Scientist: The target is a bacterial antitoxin, or possibly one domain of it: MVDVDLIKKKLVQLREYKKQINEFKNITLNQYTNDWKTQRTIERTLQIMVESCLDIANHIISDSSFRLPNNSADTFRILSENKILPNKLMNELIRMVQFRNFIVHNYERIDGSIVTNILKKKLIVFDKFSLQIIKYLKFK

The starting binder is a nanobody: EVQLQASGGGLVQAGGSLRLSCAASRSLSSFVFMGWYRQAPGKQRELVASIDLNGIIEYPDSVKGRFAISRDNAENTVYLQMNSLKPEDTAVYYCNTTDFDVRDFWGQGTQVTVSS

Where do they meet?

Colleague: On a helical, positively charged face of the target. Lys8, Arg15, Lys19, Lys135 and Lys138 lie around the nonpolar Leu11, Val12, Leu131, Ile134 and Phe139. Numbering is sequential along each chain, not by an antibody scheme. All structures and outcomes here are computed, not measured.

Scientist: What is the expected affinity change for the binder variant with F100L and D104N?

Colleague: A large decrease. In CDR3, Phe100 lies against target Arg15, and Asp104 forms salt bridges with target Lys8 and Lys138. The variant has no reliable pose. Neutral asparagine cannot form those bridges, though the lost ring may also matter.

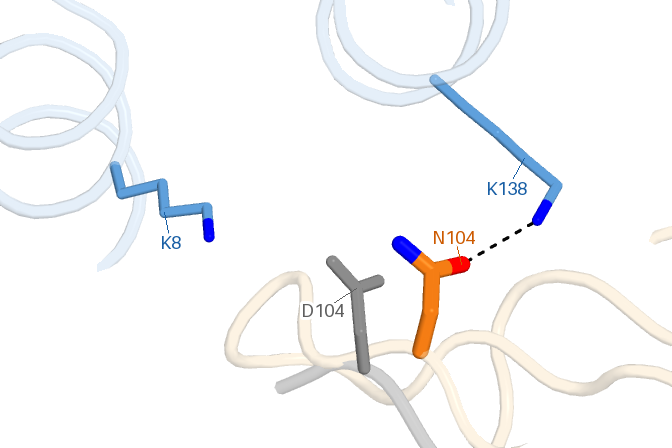
D104N near target Lys8 and Lys138, with the old side chain gray, the new one orange and target residues blue. In every panel, a dashed line is a polar contact in that particular model; only those that persist from model to model count as bonds in the text.

Scientist: Is the V32A and V102I variant predicted to bind less well than the running best, our starting design?

Colleague: Yes, weaker binding is predicted. Ala32 in CDR1 still touches target Ile134, and Ile102 in CDR3 adds Leu137 to its Lys8 and Ile134 contacts. But binder Phe33 changes partners and Asp52 loses its bridge to target Lys135, which may outweigh the gain.

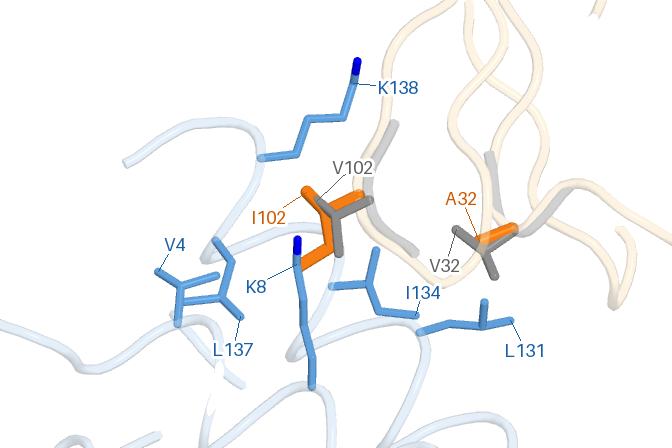
V102I and V32A near target Lys8, Ile134 and Leu137, with the old binder overlaid on the new pose.

Scientist: Does predicted binding survive N96Y and T98Y intact?

Colleague: No, it weakens greatly. Asn96 and Thr98 in CDR3 both hydrogen-bond to target Lys138. With two tyrosines, no dependable complex emerges; the rings may crowd that lysine.

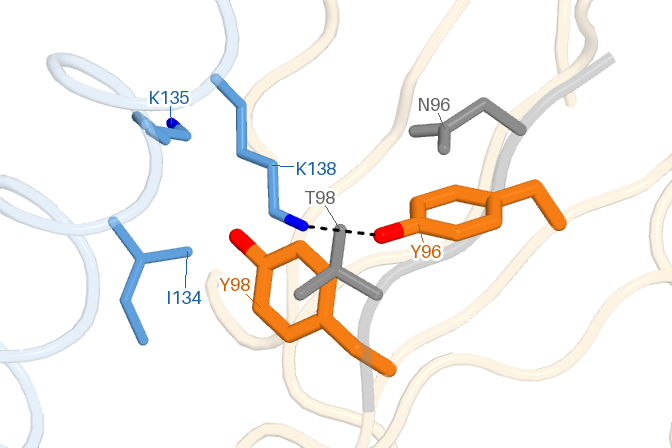
T98Y and N96Y near target Ile134, Lys135 and Lys138.

Scientist: Are V32Y and N54Q likely to be harmful to binding?

Colleague: Yes, likely very harmful. Val32 rests on target Ile134, while Asn54 in CDR2 only grazes Leu131. Both side chains grow, but the variant's placement is too uncertain to reveal a cause.

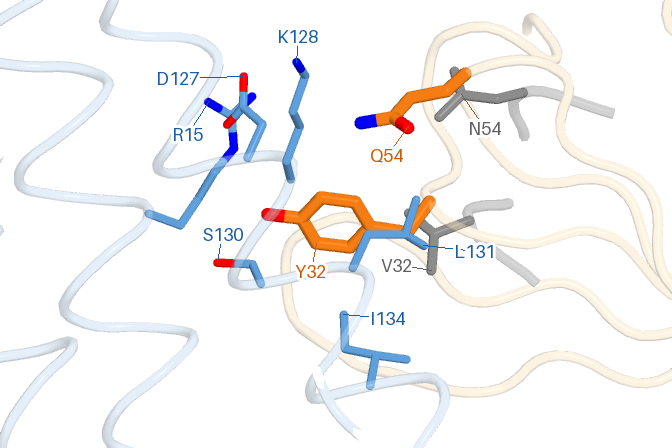
V32Y and N54Q near target Leu131 and Ile134.

Scientist: True or false: the F33Y and D104E variant is predicted to bind less tightly than the running best.

Colleague: True. In CDR1, Phe33 contacts target Lys138, whereas Tyr33 spreads across the nearby helical surface and hydrogen-bonds to the Leu131 backbone. However, the longer Glu104 bridges only Lys138, losing Lys8, and binder Asp52 loses Lys135. The extra packing apparently fails to compensate.

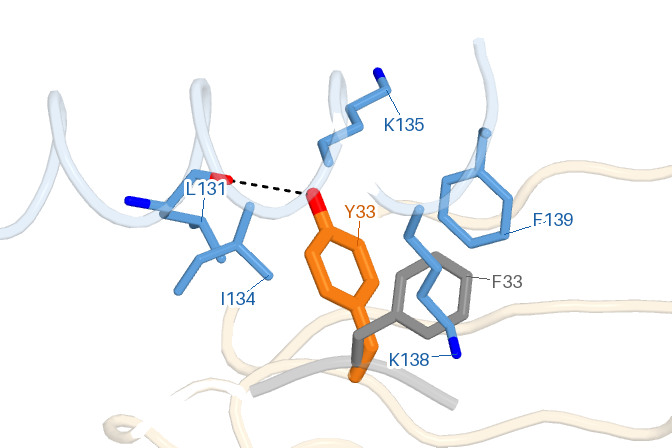
F33Y near target Leu131, Ile134, Lys135, Lys138 and Phe139.

Scientist: Do V32M and E58I help or hurt predicted binding?

Colleague: They hurt badly, leaving no trustworthy pose. Methionine lengthens the side chain facing target Ile134, and isoleucine removes the CDR2 charge that pairs Glu58 with Lys135. Either could contribute.

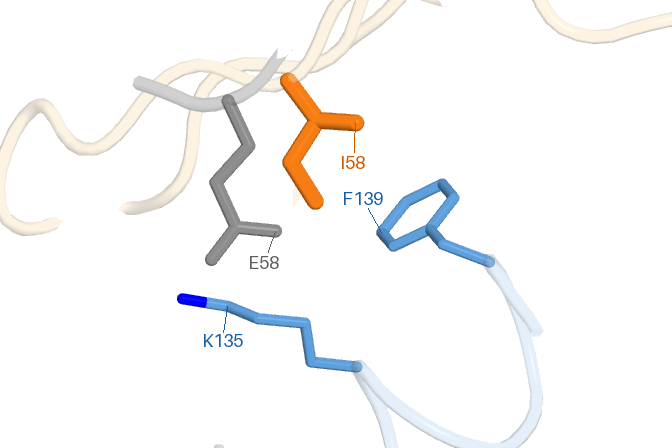
E58I near target Lys135 and Phe139.

Scientist: How is affinity expected to change with F33L and F100Q?

Colleague: It is expected to increase, making this the running best. Leu33 keeps target Lys138 and adds Lys135, while Gln100 stays against Arg15. Binder Asp52 also packs against Lys135, although Val32 leaves Ile134. Leucine may fit the lysines' hydrocarbon stems better, and glutamine can hydrogen-bond to arginine, but their contributions cannot be separated.

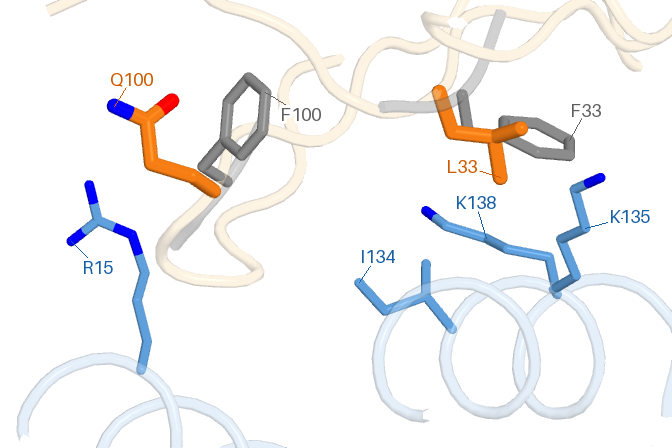
F33L and F100Q near target Arg15, Lys135 and Lys138.

Scientist: Is weaker binding expected on adding E58Q and T98V?

Colleague: No, better binding is predicted, so both carry forward. Gln58 gives up the bridge to target Lys135 and only brushes Phe139. Val98 trades threonine's hydrogen bond to Lys138 for nonpolar contact with Ile134. Binder Leu33 leaves Lys138, but framework Tyr37 meets it, and Asp101 gains a bridge to Lys19. These gains plausibly outweigh the losses.

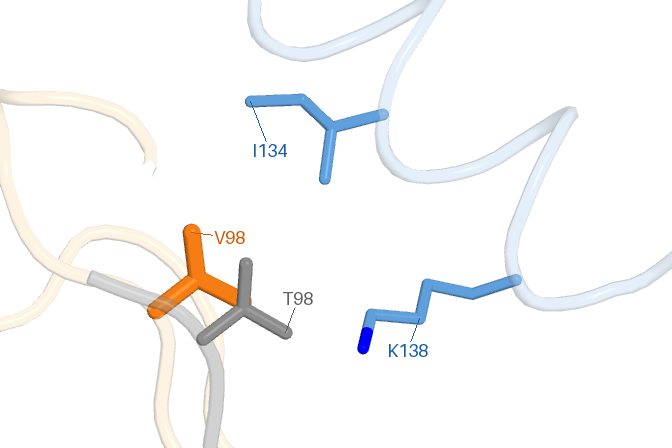
T98V near target Ile134 and Lys138.

Scientist: Does modelled binding come through V102P and D104S intact?

Colleague: No, it falls sharply, with no credible pose. Val102 sits against target Leu11 and Ile134 in the running best. Proline may distort CDR3, and serine lacks the charge Asp104 offers Lys8 and Lys138.

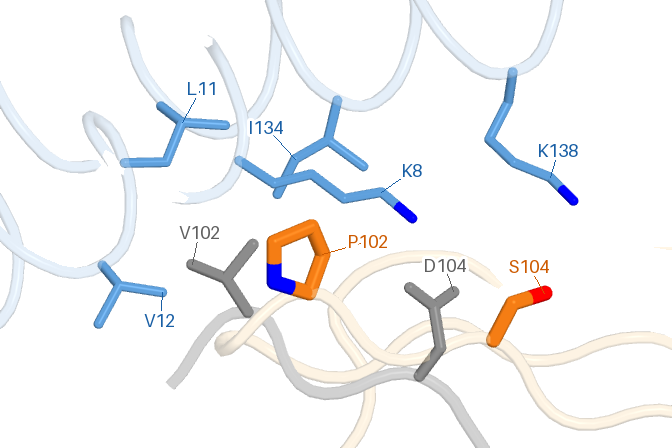
V102P and D104S near target Lys8, Leu11, Ile134 and Lys138.

Scientist: Is combining L53I with Q58F likely to harm binding?

Colleague: Yes, likely harmful. In CDR2, Phe58 packs against target Phe139, but Ile53 loses leucine's faint touch on Leu131. Binder Val98 also moves from Ile134 to Lys138, and Asp101 loses Lys19, so the aromatic contact may come at CDR3's expense.

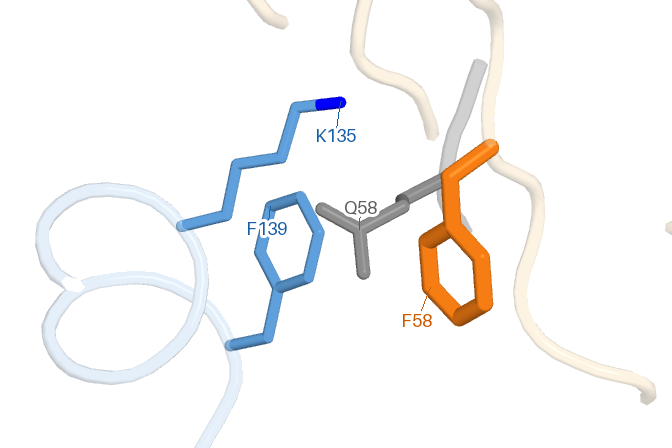
Q58F near target Lys135 and Phe139.

Scientist: True or false: N96R with D101L lowers predicted affinity.

Colleague: True, by a lot, and the docking becomes uncertain. Arginine puts positive charge where Asn96 hydrogen-bonds to target Lys138, and leucine cannot replace Asp101's bridges to Arg15 and Lys19. Both seem ill suited to a basic surface.

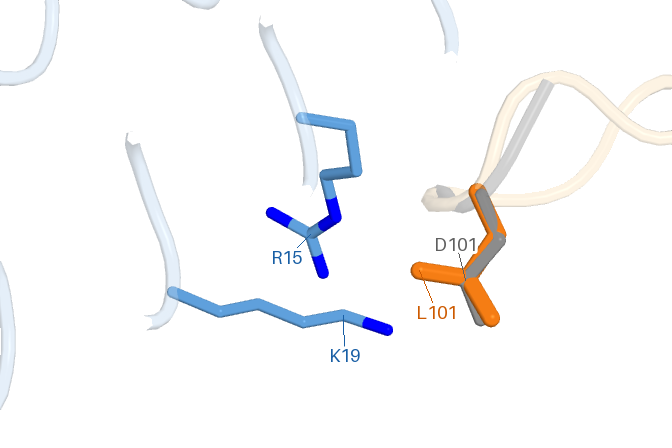
D101L near target Arg15 and Lys19, with the variant overlaid on the earlier pose.

Scientist: In the predictions, do L33E and N54W help or hurt?

Colleague: They hurt greatly; no convincing complex forms. Leu33 lies along target Lys135, and Asn54 skims Leu131. Glutamate might attract the lysine but sacrifices nonpolar packing, while tryptophan may be too bulky. The cause is unresolved.

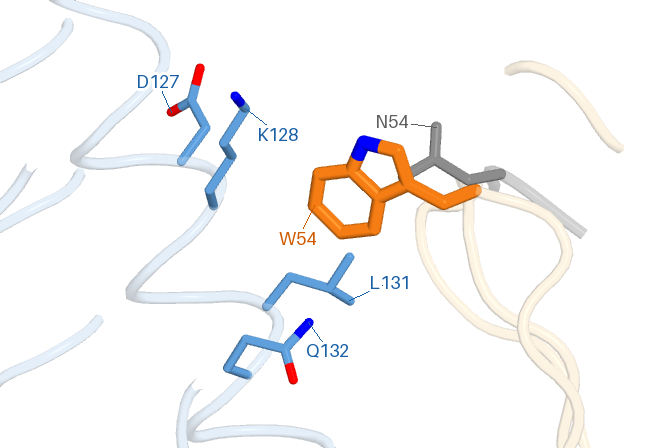
N54W near target Lys128 and Leu131, with the variant overlaid on the earlier pose.

Scientist: What affinity change is expected from V32L and N54H?

Colleague: A decrease. Val32 now packs against target Leu131, whereas Leu32 only grazes Leu131 and Ile134. His54 stays as marginal to Leu131 as asparagine. A longer side chain evidently need not pack better.

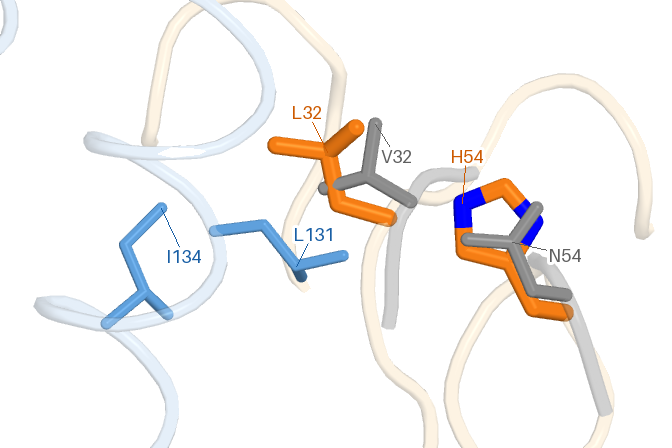
V32L and N54H near target Leu131 and Ile134.

Scientist: Would the D52S and I56S variant be expected to bind less well than the running best?

Colleague: Yes, much weaker binding is predicted. In CDR2, Ser52 keeps target Leu131 but loses the Lys135 salt bridge. Ser56 hydrogen-bonds to that lysine, which Ile56 scarcely reaches, yet this seems a poor replacement. The binder's Val32–Leu131, Val98–Ile134 and Asp101–Lys19 contacts also disappear.

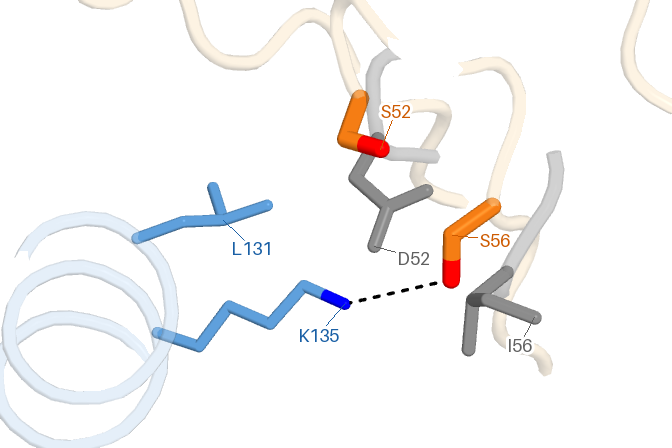
D52S and I56S near target Leu131 and Lys135.

Scientist: Does predicted binding survive Q100Y and V102I intact?

Colleague: Yes, and it improves, giving a new running best. Tyr100 keeps the backbone hydrogen bond to target Arg15 but drops glutamine's other one. Ile102 holds Leu11 and Ile134 and adds Val12, perhaps filling that nonpolar patch better. V102I also appears in the earlier variant with V32A, predicted weaker, so any benefit may depend on context.

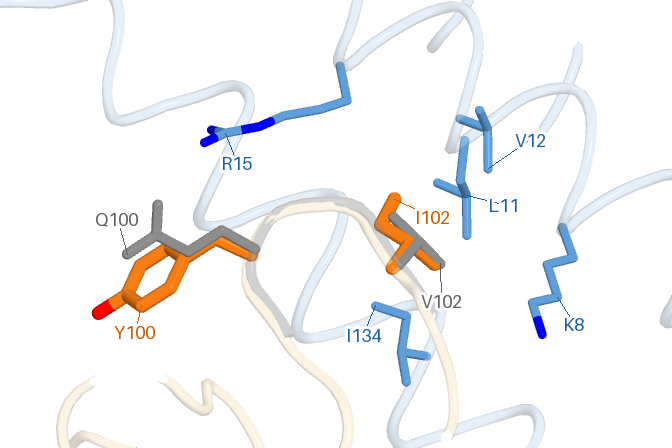
V102I and Q100Y near target Leu11, Val12, Arg15 and Ile134.

Scientist: Are N96H and D101G likely to be harmful to binding?

Colleague: Yes, the predicted harm is severe. His96 loses the hydrogen bond to target Lys138, and Gly101 loses the bridges to Arg15 and Lys19, merely brushing Lys8 and Val12. The binder shifts, and its framework residues Tyr37 and Leu47 lose their contacts, suggesting that those polar links help position it.

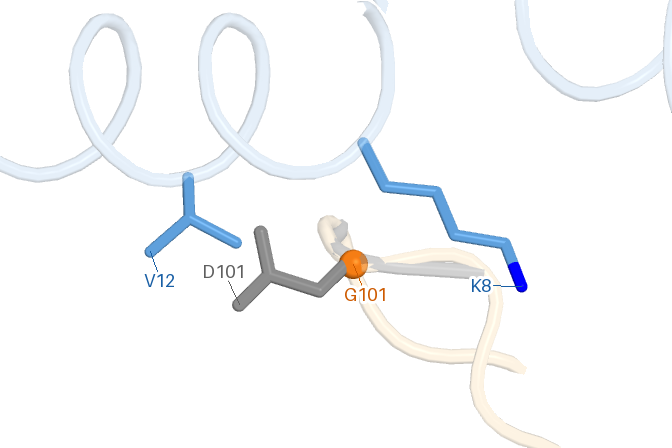
D101G near target Lys8 and Val12, with the old binder overlaid on the new pose.

Scientist: True or false: the I102E and D104R variant is predicted to bind less tightly than the running best.

Colleague: True, it is predicted to bind far less tightly, and it has no well-defined pose. Glutamate brings charge to target Leu11, Val12 and Ile134, while arginine reverses the charge facing Lys8 and Lys138. Both look like mismatches.

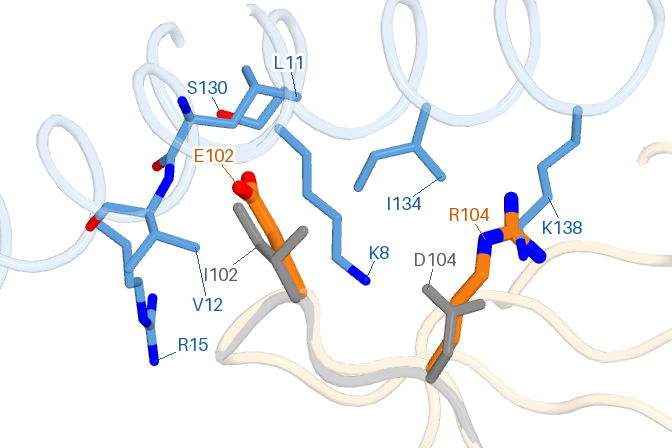
I102E and D104R near target Lys8, Leu11, Ile134 and Lys138, with the variant overlaid on the earlier pose.

Scientist: Which design is best overall?

Colleague: The one carrying F33L, E58Q, T98V, F100Y and V102I. It has a confidently modelled interface and is predicted to bind far better than the start.

Its sequence is: EVQLQASGGGLVQAGGSLRLSCAASRSLSSFVLMGWYRQAPGKQRELVASIDLNGIIQYPDSVKGRFAISRDNAENTVYLQMNSLKPEDTAVYYCNTVDYDIRDFWGQGTQVTVSS

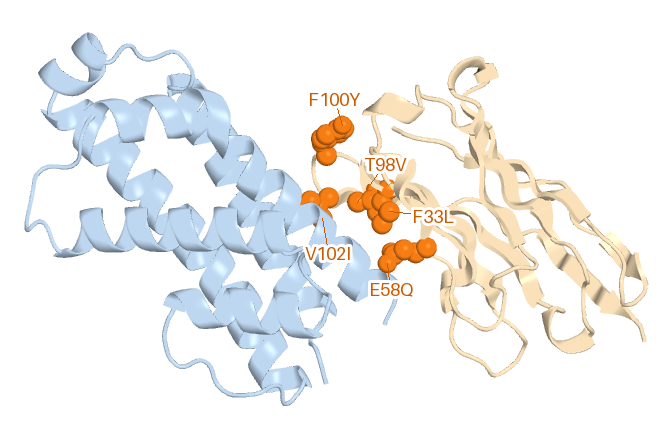
The final complex, with the target pale blue, the binder pale orange and side chains that differ from the start as orange spheres.

Scientist: What does this target want from a binder?

Colleague: The predictions favor acidic and polar anchors around compact nonpolar packing, though paired substitutions make each position's role an inference. On the binder, they favor Asp104 for target Lys8 and Lys138, Asp101 for Arg15 and Lys19, Asp52 for Lys135, and Asn96 for Lys138. Not every polar contact is needed, since the charge at 58 and the hydroxyl at 98 prove dispensable.

For packing, they favor binder Val32 on target Leu131, Leu33 along Lys135, Val98 on Ile134, and Ile102 against Leu11, Val12 and Ile134. Binder Tyr100 meets Arg15, while framework Tyr37 and Leu47 cover Lys138 and Phe139. They disfavor removing the aspartates, aiming arginine at the target's lysines, putting charge at 33 or 102, placing proline at 102, and enlarging 32, 54 or 96.